Engineer: What surface of the target does this binder cover?

Analyst: The target is UPF0102 protein ENQ61_04885, from Chloroflexota. The binder, a nanobody, lies across several of its strands, the neighbouring loops and the tail of the chain. Every structure and binding effect here is a computed prediction, with no laboratory measurement behind it.

Engineer: Here are the sequences, each numbered straight through, with no antibody numbering scheme.

Target: MANTKSTKHTPNKHHTGQRGETAAAAYLQANGYTIVGMNWRCKVGEIDIIARAADGLYVFVEVRTRESIDTAFESVTPHKREKMIRAAYAYADIHPDADENWRIDVIAVVLTLDQPIIQHVQDALDW

Starting nanobody: EVQLVESGGGLVQPGGSLRLSCAASGRTSGIEAMGWFRQAPGQEREFVALILWELGFTDYSDSAKGRFTISRDNAKNTVYLQMNSLKPEDTGVYFCAAKVNDGKVKTYWGQGTQVTVSS

Predicted complex (target, then binder):
């Protein structure tokens, strides 16, 4: 089904989210992390970015992205912590070196016309 | 070490409003996020709301969405929870939490403030 079904313009969250994930991955790489995978999915959930810290710890990252002009949307975020925890266990079940050797982080991204603004919150699971 | 002091709890009628405050003091330079949790008698402590400190991203539990608003004043190291349209099931002790990174990440908890929604 290779055709031109794509819409001419789709100002939607898929493009914003993809740009945010790209920025988060670049941030992680610049800070010594190795990217293992992106948009990993299983039956019970999904993980936006899978990275490894320099010490070998797996870091499962939830990326939250906002455009800089839109502070009015501050109260709307998808809450997927439970799904991400389930996905983390699913990943560790099939990757033994991640078993009991992981944490969950959040990376917030504000897209700008120049450089994205990043806030990295480590070890967000206990919330 | 970080100390968290909640205030603003009290007794209010169903449909009423309360504004909670939580001031952080001590070694606060590494605060990455602050939030609110609540606990009713005989239940587990449950998440209510959080705000990422630098960029102001927020998240809410399903029960809080549309009724509660978290905000912060970075200069005062203070987080607020505006609670509107309160219901009896909102009754509980509300705890402030701060996630602080000063080389290692640690969560600090306040003592809690009682919120009671009853006629």
């Amino acid at each position: 089904m290779a055709n031109t079904k794509s819409t001419k313009h789709t100002p939607n969250k898929h493009h914003t989210g993809q740009r945010g994930e790209t920025a988060a991955a670049a941030y992680l790489q610049a800070n010594g992390y190795t990217i293992v995978g992106m948009n990993w999915r299983c039956k019970v959930g999904e993980i936006d970015i899978i990275a490894r810290a320099a010490d070998g710890l797996y870091v499962f990252v939830e990326v939250r992205t906002r455009e800089s002009i839109d502070t009015a949307f501050e109260s709307v975020t998808p809450h997927k912590r439970e799904k991400m925890i389930r996905a983390a266990y699913a990943y560790a079940d099939i990757h033994p070196d991640a078993d009991e050797n992981w944490r969950i982080d959040v990376i917030a991204v504000v897209l700008t016309l120049d450089q994205p603004i990043i806030q990295h919150v480590q070890d967000a699971l206990d919330w | 070490e970080v100390q968290l002091v909640e205030s603003g709890g009290g007794l209010v009628q169903p449909g009423g409003s309360l504004r909670l405050s939580c001031a952080a003091s001590g070694r606060t330079s590494g605060i990455e996020a602050m939030g609110w949790f609540r606990q009713a008698p005989g239940q587990e402590r449950e998440f209510v709301a959080l705000i990422l400190w630098e960029l102001g991203f927020t998240d809410y539990s399903d029960s809080a969405k549309g009724r509660f608003t978290i905000s912060r004043d970075n200069a005062k190291n203070t987080v607020y929870l505006q609670m509107n349209s309160l219901k009896p099931e909102d009754t509980g002790v509300y705890f402030c939490a701060a996630k602080v990174n000063d080389g290692k990440v640690k969560t600090y908890w306040g003592q809690g403030t009682q919120v009671t929604v009853s006629s």

Real talk, is T107S in CDR3 bad news for binding?

Analyst: No, good news: predicted binding rises, and this candidate becomes the incumbent, the best design so far. The binder's Thr107 touches and hydrogen-bonds to the target's Trp127. Serine keeps the contact without the bond. Elsewhere, the binder's Leu50 leaves Trp127, but its Trp109 reaches that ring, its Phe47 meets target Arg81, and its Lys99 bonds to the backbone of target Asp126. Dropping a methyl group may let the target's tail settle more comfortably.

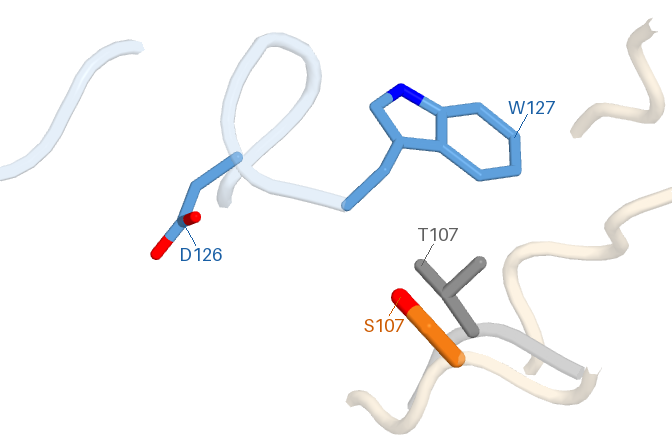
T107S beside the target's Asp126 and Trp127, with the old side chain gray, the new one orange and target residues blue. These views use one predicted model apiece and draw its polar contacts as dashes; the text goes by what most predictions agree on, which may be fewer bonds.

Engineer: Give me a call on F57S in CDR2: keep, cut, or indifferent?

Analyst: Cut; predicted binding worsens sharply. The binder's Phe57 lies across the target's Arg64, Thr65, Arg66, Ala108 and Val110. With serine, the complex cannot be placed reliably. A small polar group presumably cannot replace a ring that covers both nonpolar residues and arginine stems.

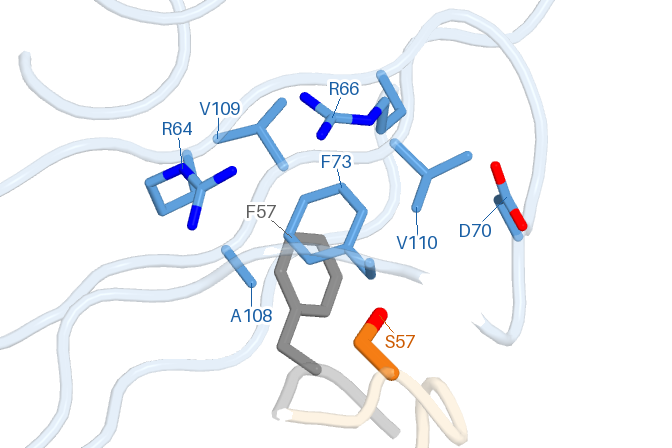
F57S with target residues including Arg64, Arg66, Ala108 and Val110.

Engineer: Say whether L50Y, also in CDR2, hurts or helps binding.

Analyst: It helps in the prediction, and joins T107S in the incumbent. The binder's Leu50 only grazes target Arg81, whereas tyrosine rests against the target's Leu125 and Trp127. The longer aromatic side chain seems to fill space that leucine leaves open, outweighing a lost backbone hydrogen bond between binder Leu55 and target Arg66.

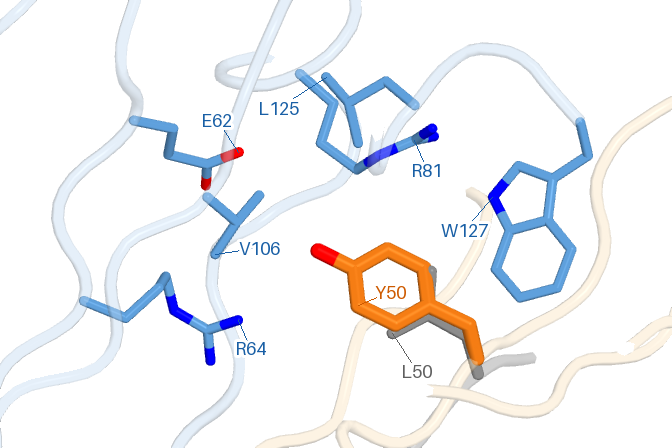
L50Y with target residues including Arg81, Leu125 and Trp127.

Engineer: T58A in CDR2: keep or toss, binding-wise?

Analyst: Either. Predicted binding is about the same, so the incumbent retains Thr58. This binder residue makes a backbone hydrogen bond to target Arg64, and alanine makes it too. Because the bond uses the main chain, the side chain probably matters little.

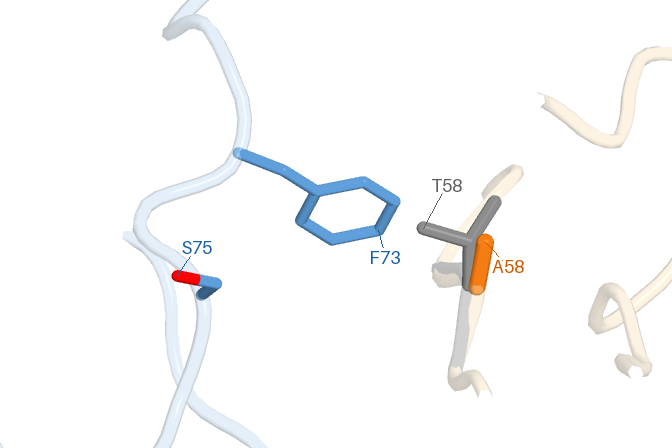
T58A near the target's Phe73 and Ser75.

Engineer: What happens to binding if we go with F57I?

Analyst: Predicted binding gets much weaker, and Phe57 stays. In the incumbent, that ring touches the target's Arg64, Thr65, Arg66, Phe73, Ala108 and Val110. Isoleucine, like serine, leaves the binding arrangement uncertain. Being hydrophobic is apparently not enough; the patch seems to need a broad, flat side chain.

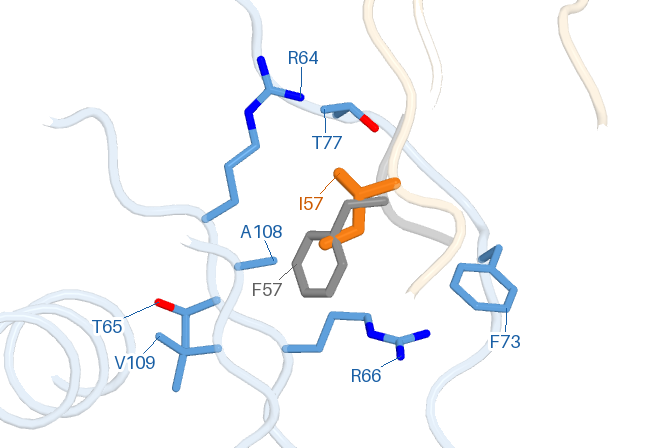
F57I with target residues including Arg64, Thr65, Arg66 and Phe73.

Engineer: Is L55F in CDR2 bad news for binding?

Analyst: Yes, predicted binding suffers badly, so it is dropped. The binder's Leu55 nestles against the target's Ala108, Ile117 and Gln119, with a backbone hydrogen bond to Gln119. Phenylalanine gives up that bond and Ala108, instead reaching target Ile69 and Val110 and bonding through its backbone to Arg66. The binder's Glu54 and Asp62 also lose contact with target Gln119 and Pro78, respectively. The ring may be too bulky to sit where leucine does.

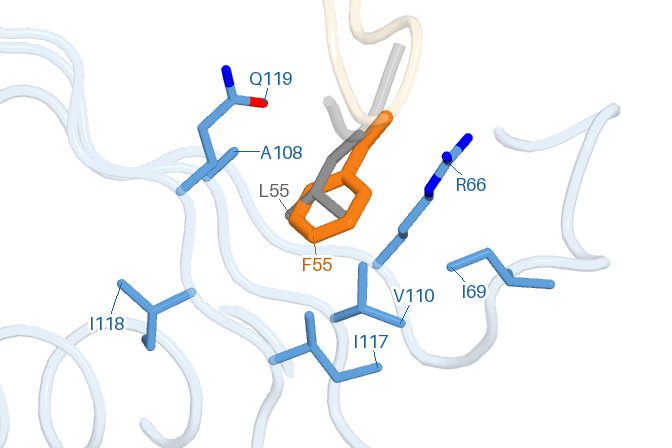
L55F with target residues including Ile69, Ala108, Ile117 and Gln119.

Engineer: Your call on E32Y in CDR1: keep, cut, or indifferent?

Analyst: Cut; the modelled loss of binding is large. The binder's Glu32 makes a backbone hydrogen bond to target Gln119 and leans on Val121. With tyrosine, no dependable binding position emerges. A ring might crowd this strand, or the lost charge might matter, and the contacts cannot separate those explanations.

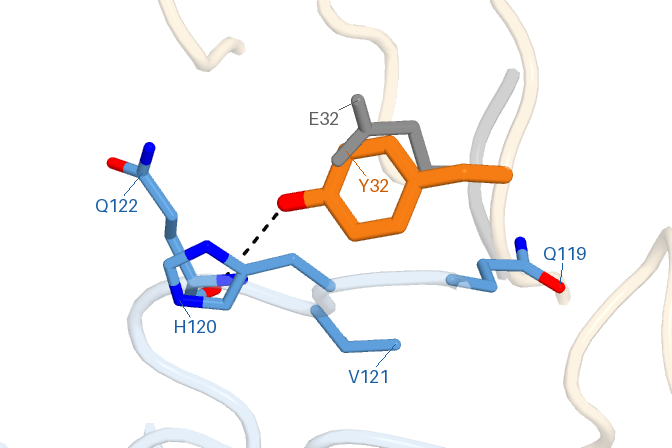
E32Y beside the target's Gln119, His120, Val121 and Gln122.

Engineer: Does L55M hurt or help?

Analyst: It hurts predicted binding, and Leu55 stays. Methionine preserves leucine's contacts with the target's Ala108, Ile117 and Gln119, adding Val110, Ile118 and a backbone bond to Arg66. But the binder's Glu54 loses its backbone bond to Gln119, and its Phe57 loses Val110. Both replacements disturb their neighbours, which suggests that leucine's compact shape suits the loop as a whole.

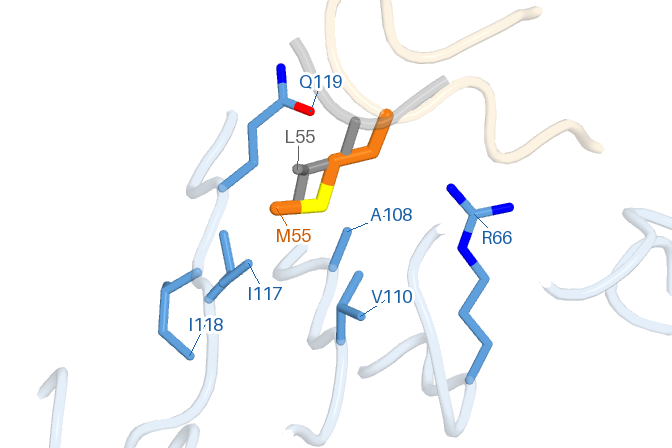
L55M with target residues including Val110, Ile117, Ile118 and Gln119.

Engineer: G30S in CDR1: keep or toss?

Analyst: Keep; predicted binding improves, and the incumbent now carries it with T107S and L50Y. Neither glycine nor serine at this binder position touches the target consistently, so contacts don't explain the gain. Serine has less backbone freedom and might steady the loop, but that is conjecture.

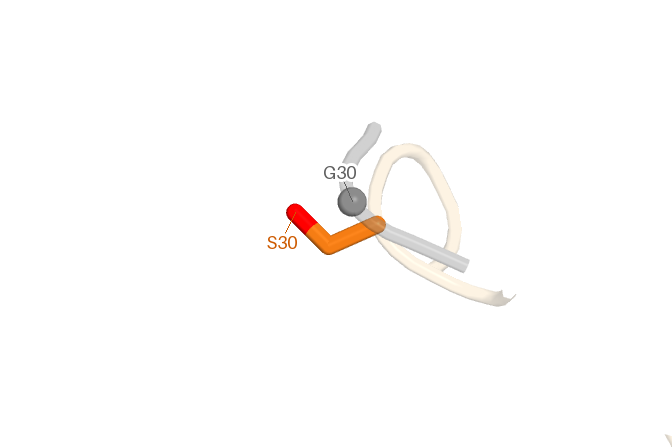
G30S, with no target residue close enough to be drawn.

Engineer: What happens if we go with D59G in CDR2?

Analyst: Binding is predicted to get far weaker, so Asp59 stays. In the incumbent, this binder residue only brushes the target's Arg64, Pro78 and His79, though in the starting design it forms a salt bridge with Arg64. Glycine makes no lasting contact, and binder Tyr50 loses target Trp127. Removing a negative charge near arginine could contribute, as could a looser backbone.

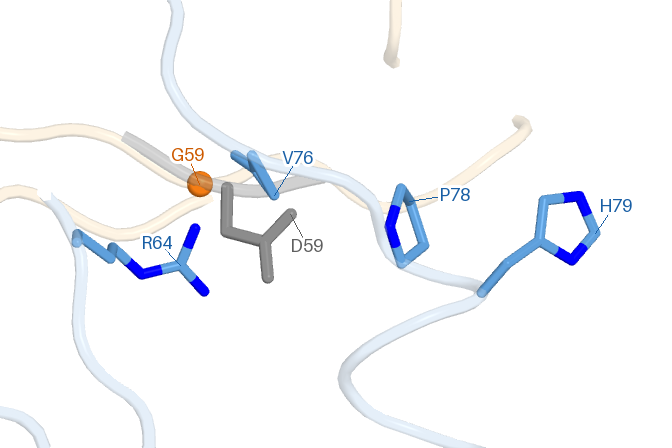
D59G near the target's Arg64, Val76, Pro78 and His79.

Engineer: Real talk, is A98W in CDR3 bad news?

Analyst: Yes, predicted binding suffers heavily, and the change is discarded. The binder's Ala98 makes only glancing contact with target Trp127, and tryptophan finds no stable contact at all. The binder's Ala97 and Ser107 both come away from Trp127, although its Asp59 gains contact and a hydrogen bond with target His79. The added bulk probably distorts the site that holds the target's tail.

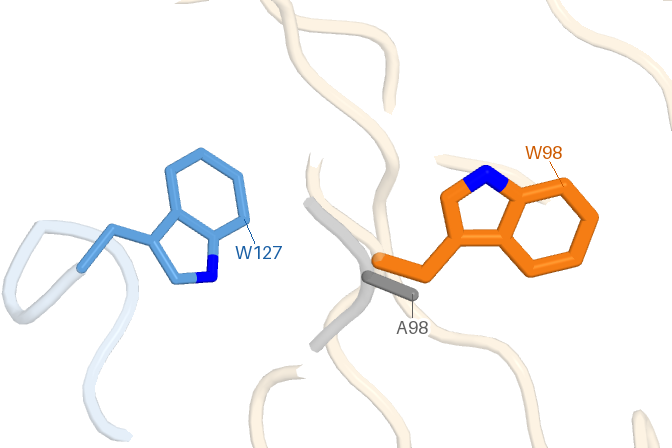
A98W near the target's Trp127.

Engineer: Give me a call on Y50M.

Analyst: Cut; predicted binding worsens. The binder's Tyr50 touches both Leu125 and Trp127 of the target, while methionine holds only Trp127. Binder Leu52 also loses target Val121. The binder's Asp59 gains a salt bridge to target Arg64 and a hydrogen bond to the Val76 backbone, but these apparently do not make up for the lost packing.

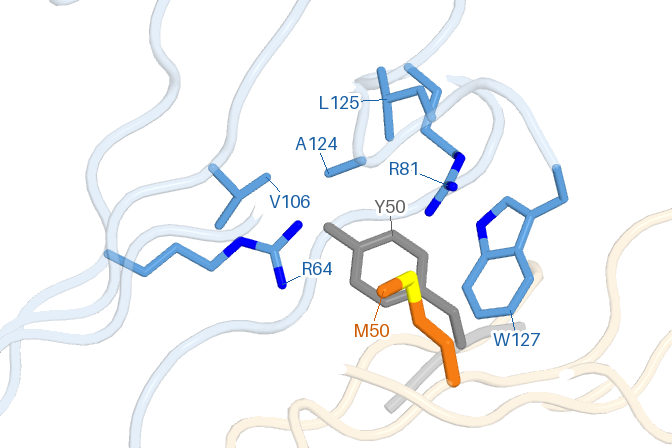
Y50M with target residues including Arg64, Leu125 and Trp127.

Engineer: Say whether Y50F hurts or helps.

Analyst: It hurts a great deal in the prediction, so Tyr50 stays. Phenylalanine keeps the contact with target Trp127 and loses Leu125. Only the hydroxyl is missing, so its reach or polarity presumably matters, although no hydrogen bond from it to the target appears. The contacts don't account for so large a drop.

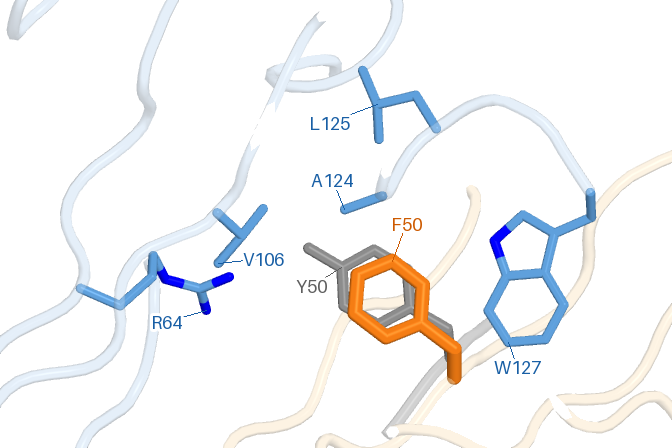
Y50F with target residues including Ala124, Leu125 and Trp127.

Engineer: S107I: keep or toss, binding-wise?

Analyst: Toss; computed binding worsens. Isoleucine touches target Trp127, as serine does. However, the binder's Lys99 stops lying against the target's Asp123 and Ala124, while gaining a hydrogen bond to the Ala124 backbone, and binder Leu55 picks up target Val110. Serine outdoes both threonine and isoleucine, which suggests there is little room for a branched side chain beside the tail.

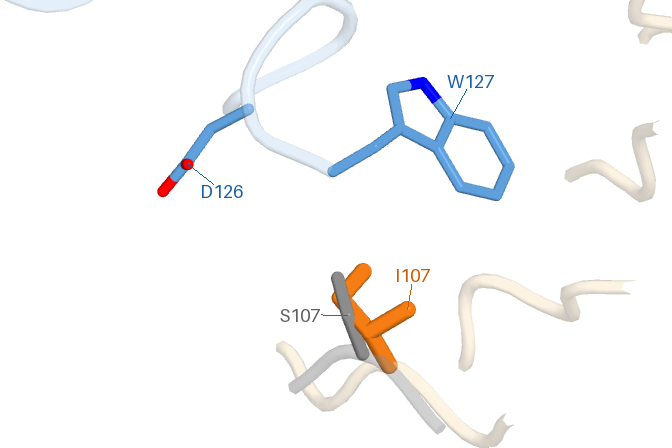
S107I beside the target's Asp126 and Trp127.

Engineer: What happens to binding with L52V in CDR2?

Analyst: It is expected to get weaker, so the incumbent retains Leu52. That binder residue rests on target Val121, and valine touches both Val121 and Gln119. The binder's Ala33 also reaches Val121, its Leu55 reaches target Val110, and its Glu32 bonds to the backbone of target Gln122. These gains don't explain the decline, though the shorter side chain may fill the space less snugly.

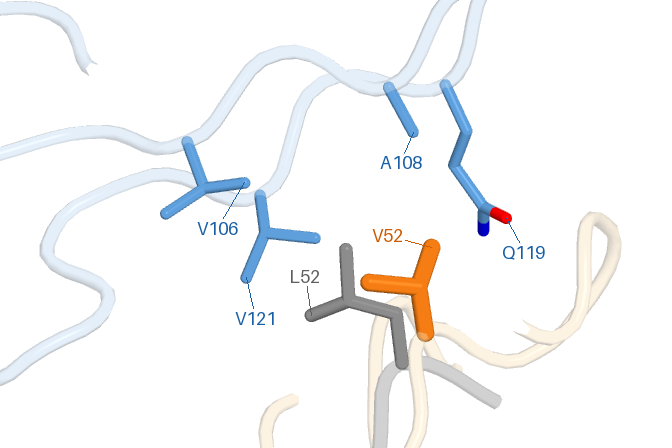
L52V with the target's Val106, Ala108, Gln119 and Val121.

Engineer: Is Y50W bad news for binding?

Analyst: Yes, predicted binding suffers, and Tyr50 remains. Tryptophan keeps target Trp127 but trades Leu125 for Val106 and Ala124. Binder Leu52 loses target Val121, while binder Leu55 gains Val110. Of the residues tried here, only tyrosine reaches Leu125, so its particular fit seems to count for more than size or aromatic character.

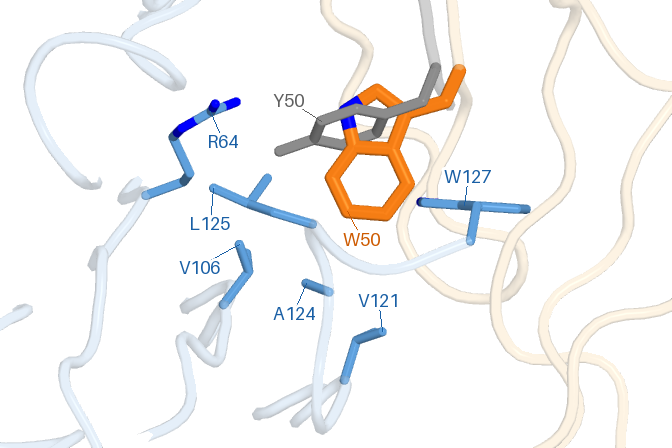
Y50W with target residues including Val106, Ala124, Leu125 and Trp127.

Engineer: And A33S in CDR1: keep, cut, or indifferent?

Analyst: Cut; predicted binding worsens. The binder's Ala33 touches target Trp127, and so does serine. Binder Val105 gains the target's Gln122 and Asp123, but binder Leu52 again loses Val121. A hydroxyl may be costly in this largely nonpolar spot, where it finds no hydrogen-bond partner on the target.

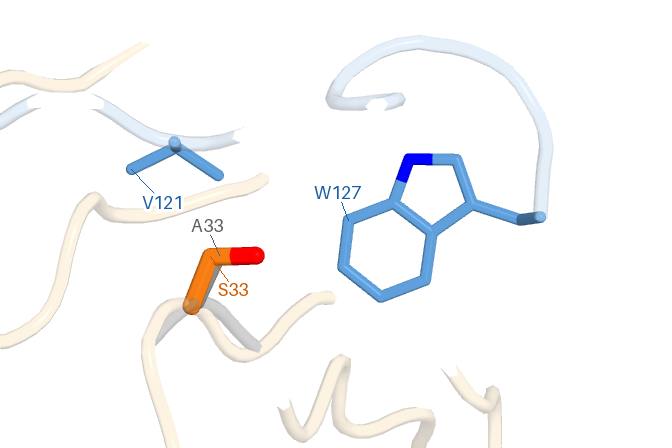
A33S near the target's Val121 and Trp127.

Engineer: Which design comes out best overall?

Analyst: The one carrying G30S, L50Y and T107S. It is predicted to bind far better than the start, and its interface is modelled with confidence.

Its sequence: EVQLVESGGGLVQPGGSLRLSCAASGRTSSIEAMGWFRQAPGQEREFVAYILWELGFTDYSDSAKGRFTISRDNAKNTVYLQMNSLKPEDTGVYFCAAKVNDGKVKSYWGQGTQVTVSS

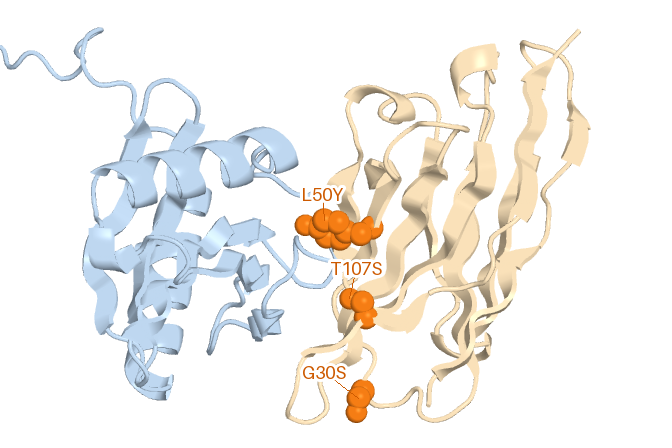
The whole final complex, with the target pale blue, the binder pale orange and the side chains that differ from the start as orange spheres.

Engineer: So what does this target want from a binder?

Analyst: The predictions favor a close-fitting cradle for the target's Trp127, lined by the binder's Ala33, Phe37, Tyr50, Ala97, Lys99, Ser107 and Trp109, with Lys99 also bonding to the tail's backbone. They prefer tyrosine at binder position 50, reaching target Leu125, and small residues at 33, 98 and 107: alanine, alanine and serine.

Along the strands, they favor the binder's flat Phe57 over the target's Arg64, Arg66 and nearby nonpolar residues, its Leu55 against Ala108, Ile117 and Gln119, and its Leu52 and Glu32 against Val121. Asp59 is worth retaining in the binder and Ser30 helps without steady contact, while position 58 tolerates alanine.

They disfavor removing the ring at binder position 57, introducing large rings at 32, 55 or 98, glycine at 59, and even close relatives of Tyr50. Extra contacts are a poor guide on their own, since several candidates gain them and are still predicted to bind less well.